Student: The target is a glycosyltransferase from Bacteroidota: MTDSLLIVFTKNLVEGKVKTRLAKSIGDRAALQVYTLLLEHTKSITADLNFNTRVGYSEYADDKDTWNISEVSKFIQQGSDLGERMKQAFEEGFKDGFRKVILIGGDCFNLKSRHLKAAFDALDDKNFVFGPALDGGYYLIGMRYMYEQLFQNKSWGTDTVLKDTLEDLKDEAVFLLEPLNDIDTLEDLKACQPLLNQIELND

The starting binder is a nanobody, numbered sequentially along its chain: QVQLQESGGGLVQAGGSLRLSCAASGNDNRIELAGWYRQAPGKEREFVAGIVLGLTSYADSVKGRFTISRDNAKNTVYLQMNSLKPEDTAVYYCAANLSGTRPHYWGQGTQVTVSS

The predicted pose of the binder on its target:
């Protein structure tokens, strides 16, 4: 487990700059509340697990959010697009000597500690692991060694991302976690009653 | 309006088998990522099985008894359920992503009842 690294990608908590599709339905303030709760959920499911955690921020390292610097290290995502940012985060993890590296975003309320454990366990005998998102992306990607092609030639934010990534891996040992839904729209939020009950809607 | 249509549910004795089907109506786009979920009365919906390309995943409670598969020519996803137990009684839902669309879709559900 000391050779295991979890990378959490997050955006900075700035009203109007997070969950912008959801914000069109519920307003910027409520969308920020949703994103904040999603980050708190993501932090809660990483507690009491035996891996190192790094939190990568889109613009600046936040020293006042739910992530305590005594428990995680913090960094700023580097790269011109999402693929390059993920590639660099994985490269740094492997350069630092980790053998099992997993990256998640903070958008999936149904992600649980058991999914993280299953993903790290799968990397004991599979080279890659994916948590498929129902929108055609992935909520989790993990690998035992750097395979940078996975981060190239992808139309980020489209329903082609998972399929094209898995096609790059057609000859590799891949483990698939259960599909989960990200919270991105009002419909997604309404389908997630525990999250919906915790927010104040202003529309 | 795109809808996923489940079929093949019904009443079956414990130890029996059923095959569920999930097909898209109102749209010809390929089913890419698909999953089966189930919900018993008073319980949360739970994952059963998923498929994308040739890769599959299963809940521990059904592993070895259920098989998810896809027929690309018919644009249909199947769940073969063998060695059924009373605990498998639930409404079974299909969820899928269709190529060229951003939202995923859910079916209306099909009842599976396993009697002892």
């Amino acid at each position: 487990m000391t050779d295991s690294l979890l990378i959490v990608f997050t955006k900075n908590l700035v009203e109007g700059k997070v969950k912008t599709r959801l914000a069109k339905s519920i307003g910027d303030r409520a969308a920020l509340q949703v994103y904040t709760l999603l980050l708190e959920h993501t932090k809660s499911i990483t507690a009491d697990l035996n891996f190192n955690t790094r939190v990568g921020y889109s613009e600046y390292a936040d020293d006042k959010d739910t992530w305590n610097i005594s428990e995680v290290s913090k960094f700023i995502q580097q790269g011109s697009d999402l693929g390059e940012r993920m590639k660099q985060a994985f490269e740094e993890g492997f350069k630092d000597g980790f053998r099992k590296v997993i990256l998640i975003g903070g958008d999936c309320f149904n992600l649980k500690s058991r999914h993280l454990k299953a993903a790290f366990d799968a990397l004991d005998d599979k080279n890659f692991v994916f948590g498929p998102a129902l929108d055609g992306g992935y909520y989790l990607i993990g690998m035992r060694y750097m395979y940078e092609q996975l981060f190239q030639n992808k139309s980020w934010g489209t329903d082609t991302v998972l399929k094209d990534t898995l096609e790059d891996l057609k000859d590799e040992a891949v483990f698939l976690l259960e599909p989960l839904n990200d919270i991105d729209t009002l419909e997604d939020l309404k389908a997630c009653q525990p999250l919906l009950n915790q927010i104040e809607l202003n529309d | 309006q795109v809808q996923l249509q489940e079929s093949g549910g019904g009443l079956v004795q414990a130890g029996g088998s059923l095959r569920l089907s999930c097909a898209a109506s109102g749209n010809d786009n390929r089913i890419e990522l698909a999953g089966w979920y189930r919900q018993a009365p008073g319980k949360e919906r739970e994952f059963v099985a998923g498929i994308v390309l040739g890769l599959t995943s299963y809940a521990d409670s059904v592993k070895g008894r259920f098989t998810i598969s896809r027929d690309n020519a018919k644009n249909t996803v199947y769940l073969q359920m063998n060695s059924l137990k009373p605990e498998d009684t639930a409404v079974y839902y299909c969820a899928a992503n269709l190529s060229g669309t951003r939202p995923h879709y859910w079916g209306q559900g099909t009842q599976v009842t396993v009697s002892s």

Tutor: All structures and binding effects here are computed, and would need experiments to confirm them.

Student: The first step is V52I in the binder's CDR2, where valine rests against target L162, L166 and L176. Which way does predicted affinity move?

Tutor: Upward, so this becomes the working design. I52 meets the same leucines, and its extra methyl group probably fills that hydrophobic patch better. Binder E32 also reaches target K163, while binder T101 loses a backbone hydrogen bond to target D159.

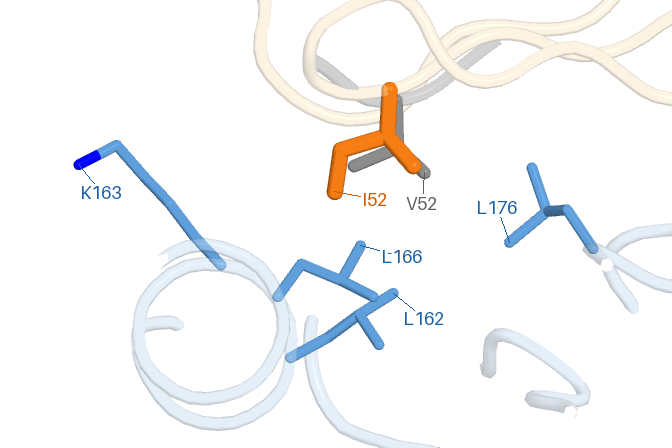
V52I beside target L162, L166 and L176, with the old side chain gray, the new one orange and target residues blue. These views use one predicted model apiece and draw its polar contacts as dashes; only those that persist from model to model count as bonds in the text.

Student: Next come E32Y, S57M and S99F, one in each CDR. E32 touches target K163, S57 sits against L176 and hydrogen-bonds to its backbone, and S99 grazes D159. How would you describe the impact?

Tutor: Strongly negative, most likely, so we drop them. No reliable bound arrangement emerges. Each swap adds bulk, but without trustworthy contacts we cannot single one out.

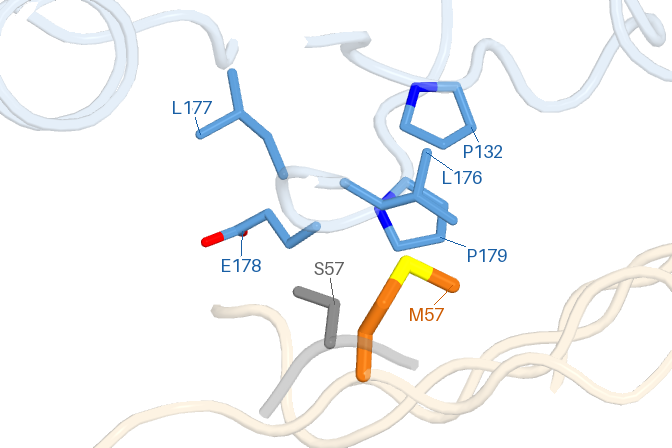
S57M near target P132, L176 and P179.

Student: In CDR3, G100's backbone bonds to target D159, which T101 skims. R102 forms a salt bridge with target D135 and bonds to G157's backbone, near the like-charged R21. Any penalty from G100R, T101R and R102K?

Tutor: Yes, a predicted penalty, so they are discarded. All three now only brush the target. Binder N97 gains a hydrogen bond to target L134, but framework Y37 loses its bond to target P179. Extra positive charge apparently cannot replace well-placed bonds.

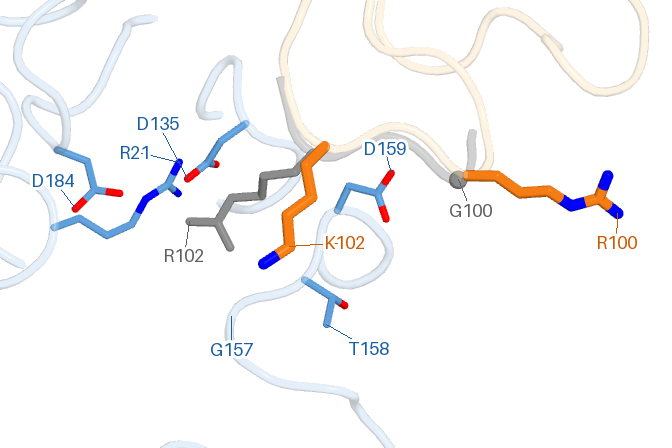
R102K and G100R near target D135, G157 and D159.

Student: Do E32Y, N97L and G100S leave binding unchanged? E32 and G100 meet target K163 and D159 respectively, while N97 in CDR3 lightly touches L134, D135, G136 and D159.

Tutor: No, predicted binding falls sharply, and we keep none. Y32 adds a bond to target D159's backbone and L97 settles against L134 and D135, but S100 loses contact. The loop may need glycine's flexibility, though that swap is not isolated.

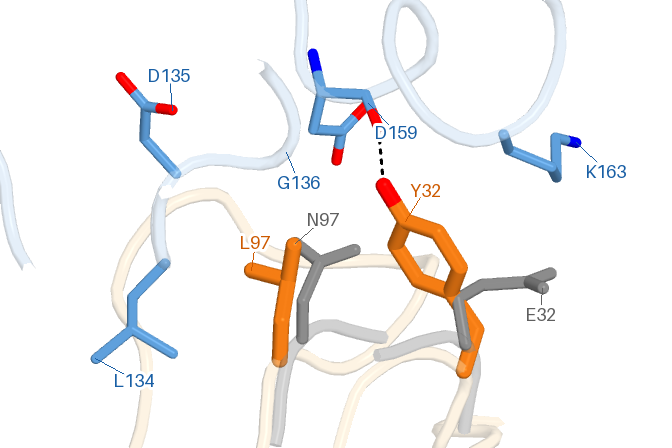
N97L and E32Y near target L134, D135, D159 and K163.

Student: Take R102K alone, changing the arginine that holds target D135 and G157. Stronger binder, weaker binder, or no change?

Tutor: Essentially no predicted change, so the working design stands. K102 makes no lasting contact. Perhaps escaping repulsion from target R21 offsets the lost bonds.

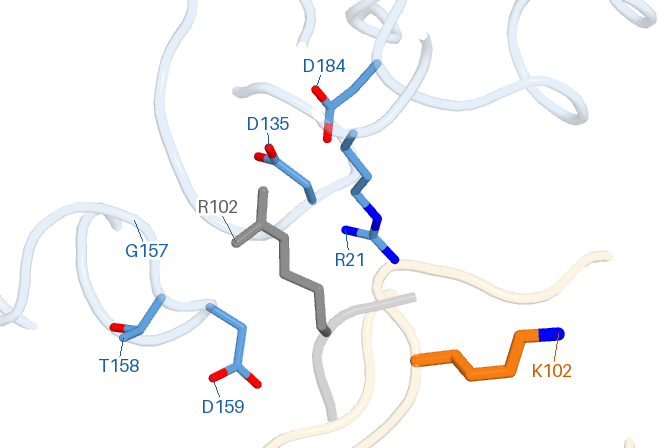
R102K near target R21, D135 and G157.

Student: L55 in CDR2 lies on target L166 and V174, while N97 and T101 skim the loop carrying D159. Is binding preserved, improved or reduced after L55M, N97K and T101A?

Tutor: Preserved in the prediction, so they are not adopted. M55 also reaches target L176, K97 forms a salt bridge with D159, and A101's backbone bonds to that aspartate. However, binder I52 loses contact with target L176 and S57 loses its bond there, so gains and losses may cancel.

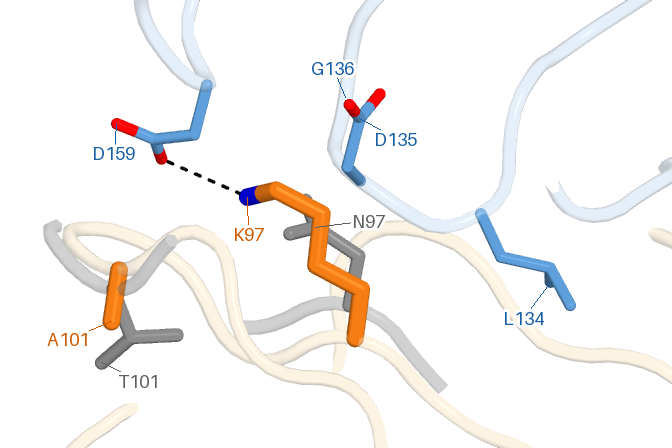
N97K and T101A near target D135, G136 and D159.

Student: Now I52V, N97K and H104F. I52 sits on the target's leucine patch, N97 grazes D159, and H104 in CDR3 leans on L134. Where does predicted affinity go?

Tutor: Steeply downward, so we leave them behind. K97 again pairs with target D159 and F104 keeps L134, but V52 loses L162 and binder L33 loses target P132. Undoing the first step plausibly contributes.

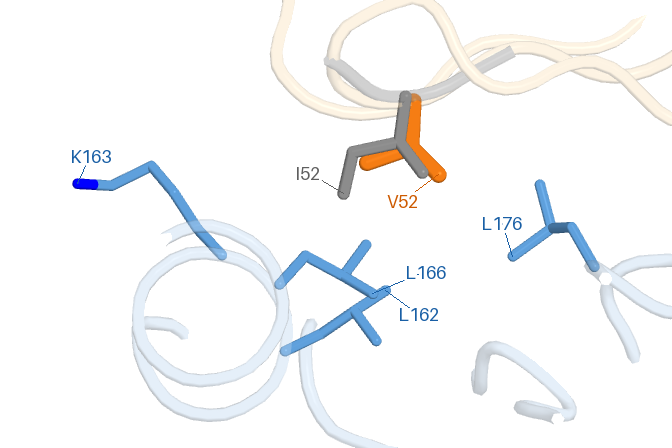
I52V beside target L162, L166 and L176.

Student: What is the impact of I52T, T56E and G100N? Besides I52's leucine contacts and G100's bond to target D159, T56 in CDR2 brushes target L176.

Tutor: Very negative, most likely, and none is kept. N100 retains the backbone bond and E56 finds no partner. T52 touches only target L176, and binder S57 loses its bond there. A small polar residue probably suits the leucine patch poorly.

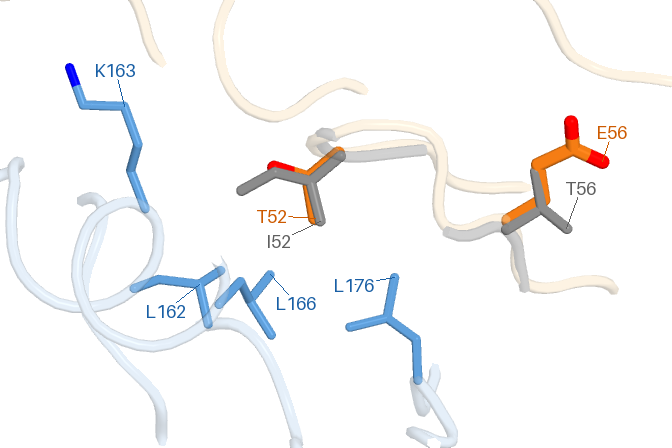
I52T and T56E near target L162, L166 and L176.

Student: L33 in CDR1 nestles against target P132, L134 and P179, while T56 and S57 sit by L176. Any penalty from L33N, T56F and S57Y?

Tutor: Yes, a large predicted one, so they go. The binder shifts, and its I52 loses target L162. N33 bonds to target L134's backbone but leaves both prolines, Y57 spreads over P132, L176 and P179, and F56 has no stable contact. The new contacts seem a poor trade for the original fit.

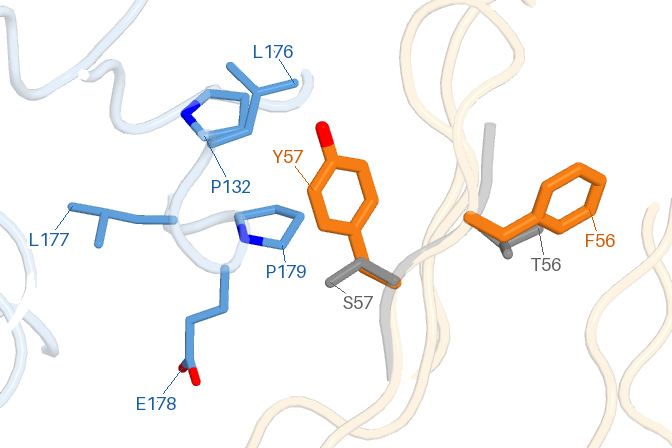
S57Y and T56F near target P132, L176 and P179, with the old binder overlaid on the new pose.

Student: Do E32D, G54W and R102K leave binding unchanged? E32 touches target K163, G54 in CDR2 has no regular partner, and R102 holds D135 and G157.

Tutor: No, predicted binding goes up, and all three enter the working design. W54 lies across target L166, L169 and K170. D32 forms a salt bridge with K163, despite the nearby negative D159, and K102 merely sits near R21. R102K was neutral alone, so the added hydrophobic coverage or the salt bridge probably helps.

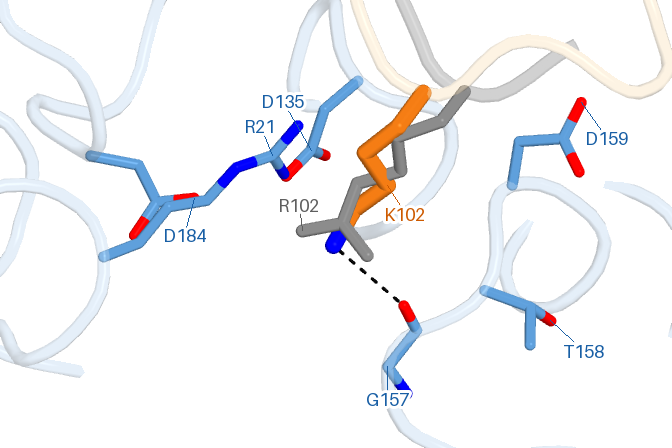
R102K near target R21, D135 and G157.

Student: How would you sort H104Y, where histidine leans on target L134: stronger, weaker, or no change?

Tutor: No real predicted change, so histidine stays for now. Y104 keeps target L134 and hydrogen-bonds to N181 and D188. Such bonds may only replace ones to water.

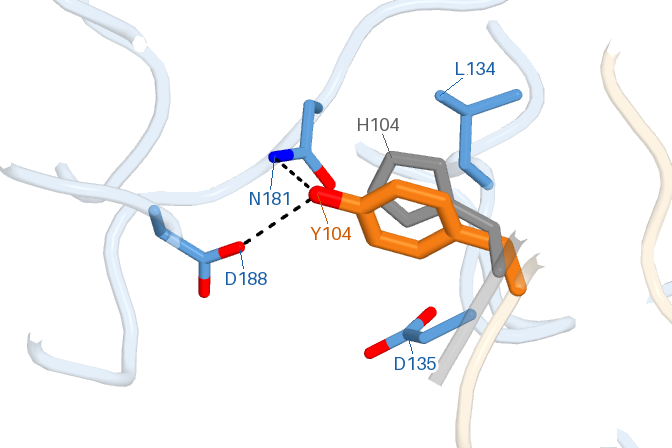
H104Y near target L134, N181 and D188.

Student: Now N97K, L98M and H104Y, all in CDR3. N97 and L98 graze target D159, and H104 meets L134. Preserved, improved or reduced?

Tutor: Improved, by prediction, and the working design takes all three. K97 fits against target D135 and G136 and pairs with D159, while binder K102 gains T158 and D159. M98 still only grazes, and Y104 touches just L134. Lysine suits this acidic spot, but N97K also appeared in neutral and losing steps, so the combination seems to matter.

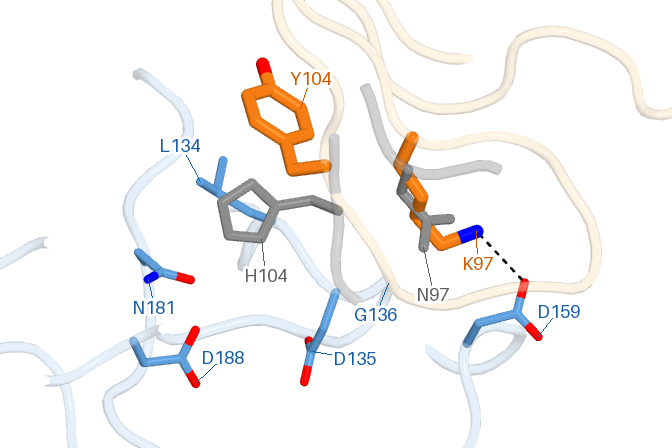
N97K and H104Y near target L134, D135 and D159.

Student: Which way does affinity move with D32E, L53V and K102S? D32 is near target D159, and L53 in CDR2 covers K163, L166 and E167. K102 now rests on D135, T158 and D159 and bonds to G157.

Tutor: Far downward in the prediction, so we reject them. E32 touches target K163, but V53 keeps only L166 and S102 hardly reaches anything. The shorter side chains probably give up too much surface.

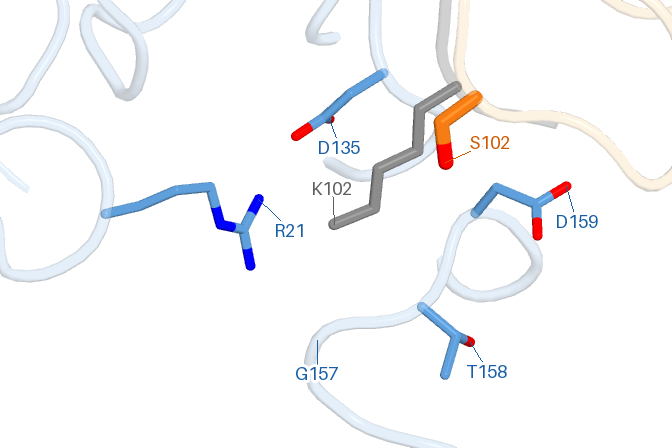
K102S near target D135, T158 and D159.

Student: And the impact of L33I alone, where leucine meets target P132, L134 and P179?

Tutor: Negative, most likely, so leucine stays. I33 makes only glancing contacts, and binder S57 loses its bond to target L176. Isoleucine is equally hydrophobic but branches nearer the backbone, suggesting that shape matters here.

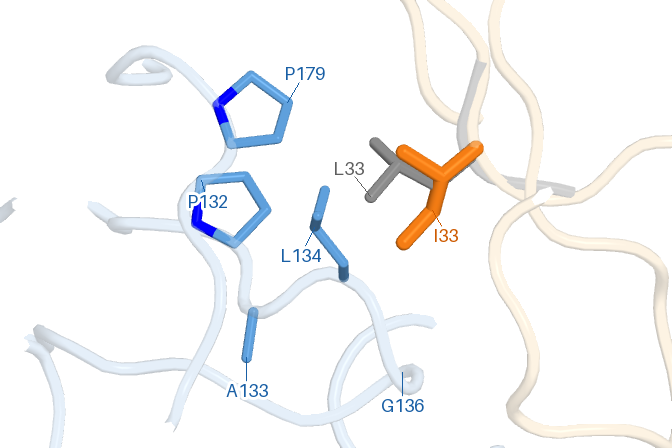
L33I near target P132, L134 and P179.

Student: Any penalty from L33F, S57K and G100T? L33 occupies that same spot, S57 bonds to target L176, and G100 to D159.

Tutor: Yes, a heavy predicted penalty, and they are dropped. K57 keeps its bond and adds target L177, but F33 and T100 lose contact, and binder I52 leaves target L162. Phenylalanine may be too bulky for leucine's place.

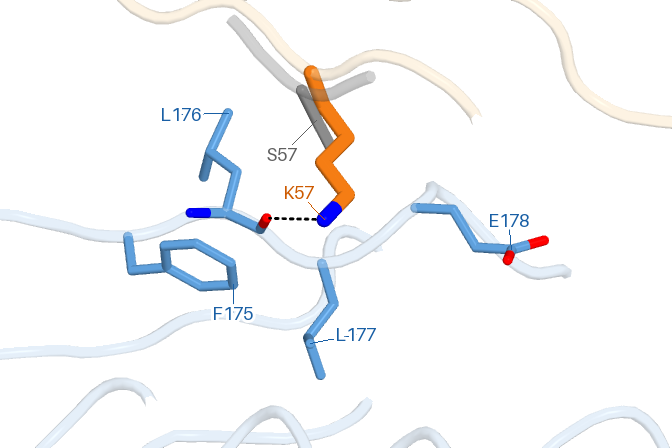
S57K near target L176 and L177.

Student: Which design is best overall?

Tutor: The one carrying E32D, V52I, G54W, N97K, L98M, R102K and H104Y, confidently modelled and predicted to bind far better than the start: QVQLQESGGGLVQAGGSLRLSCAASGNDNRIDLAGWYRQAPGKEREFVAGIILWLTSYADSVKGRFTISRDNAKNTVYLQMNSLKPEDTAVYYCAAKMSGTKPYYWGQGTQVTVSS

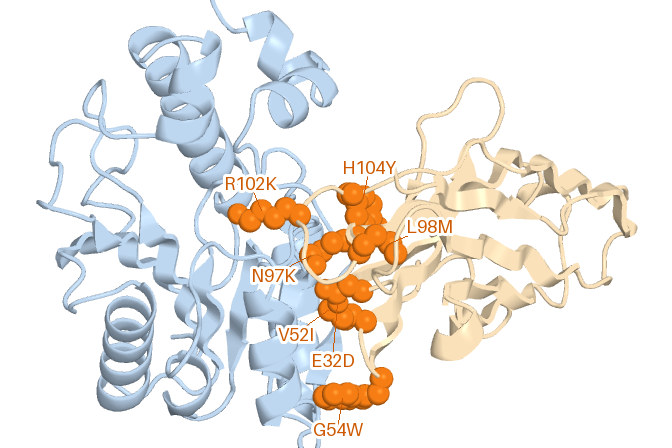
The final complex, with the target pale blue, the binder pale orange and changed side chains as orange spheres.

Student: So what does this target want from a binder?

Tutor: The predictions favor a hydrophobic CDR2, with I52, L53, W54 and L55 covering the target surface around L162, L166, L169 and L176, and a small S57 bonding to L176's backbone. They favor leucine at binder position 33, against target P132, L134 and P179, with framework F47 also on P179. Facing the target's acidic D135 and D159, they favor K97, a long basic residue at 102, and backbone bonds from G100 and T101.

They disfavor isoleucine at 33 and shrinking I52. More tentatively, since these swaps came in groups, avoid other replacements of L33, tyrosine at 32, shortening L53, enlarging S57 or replacing G100.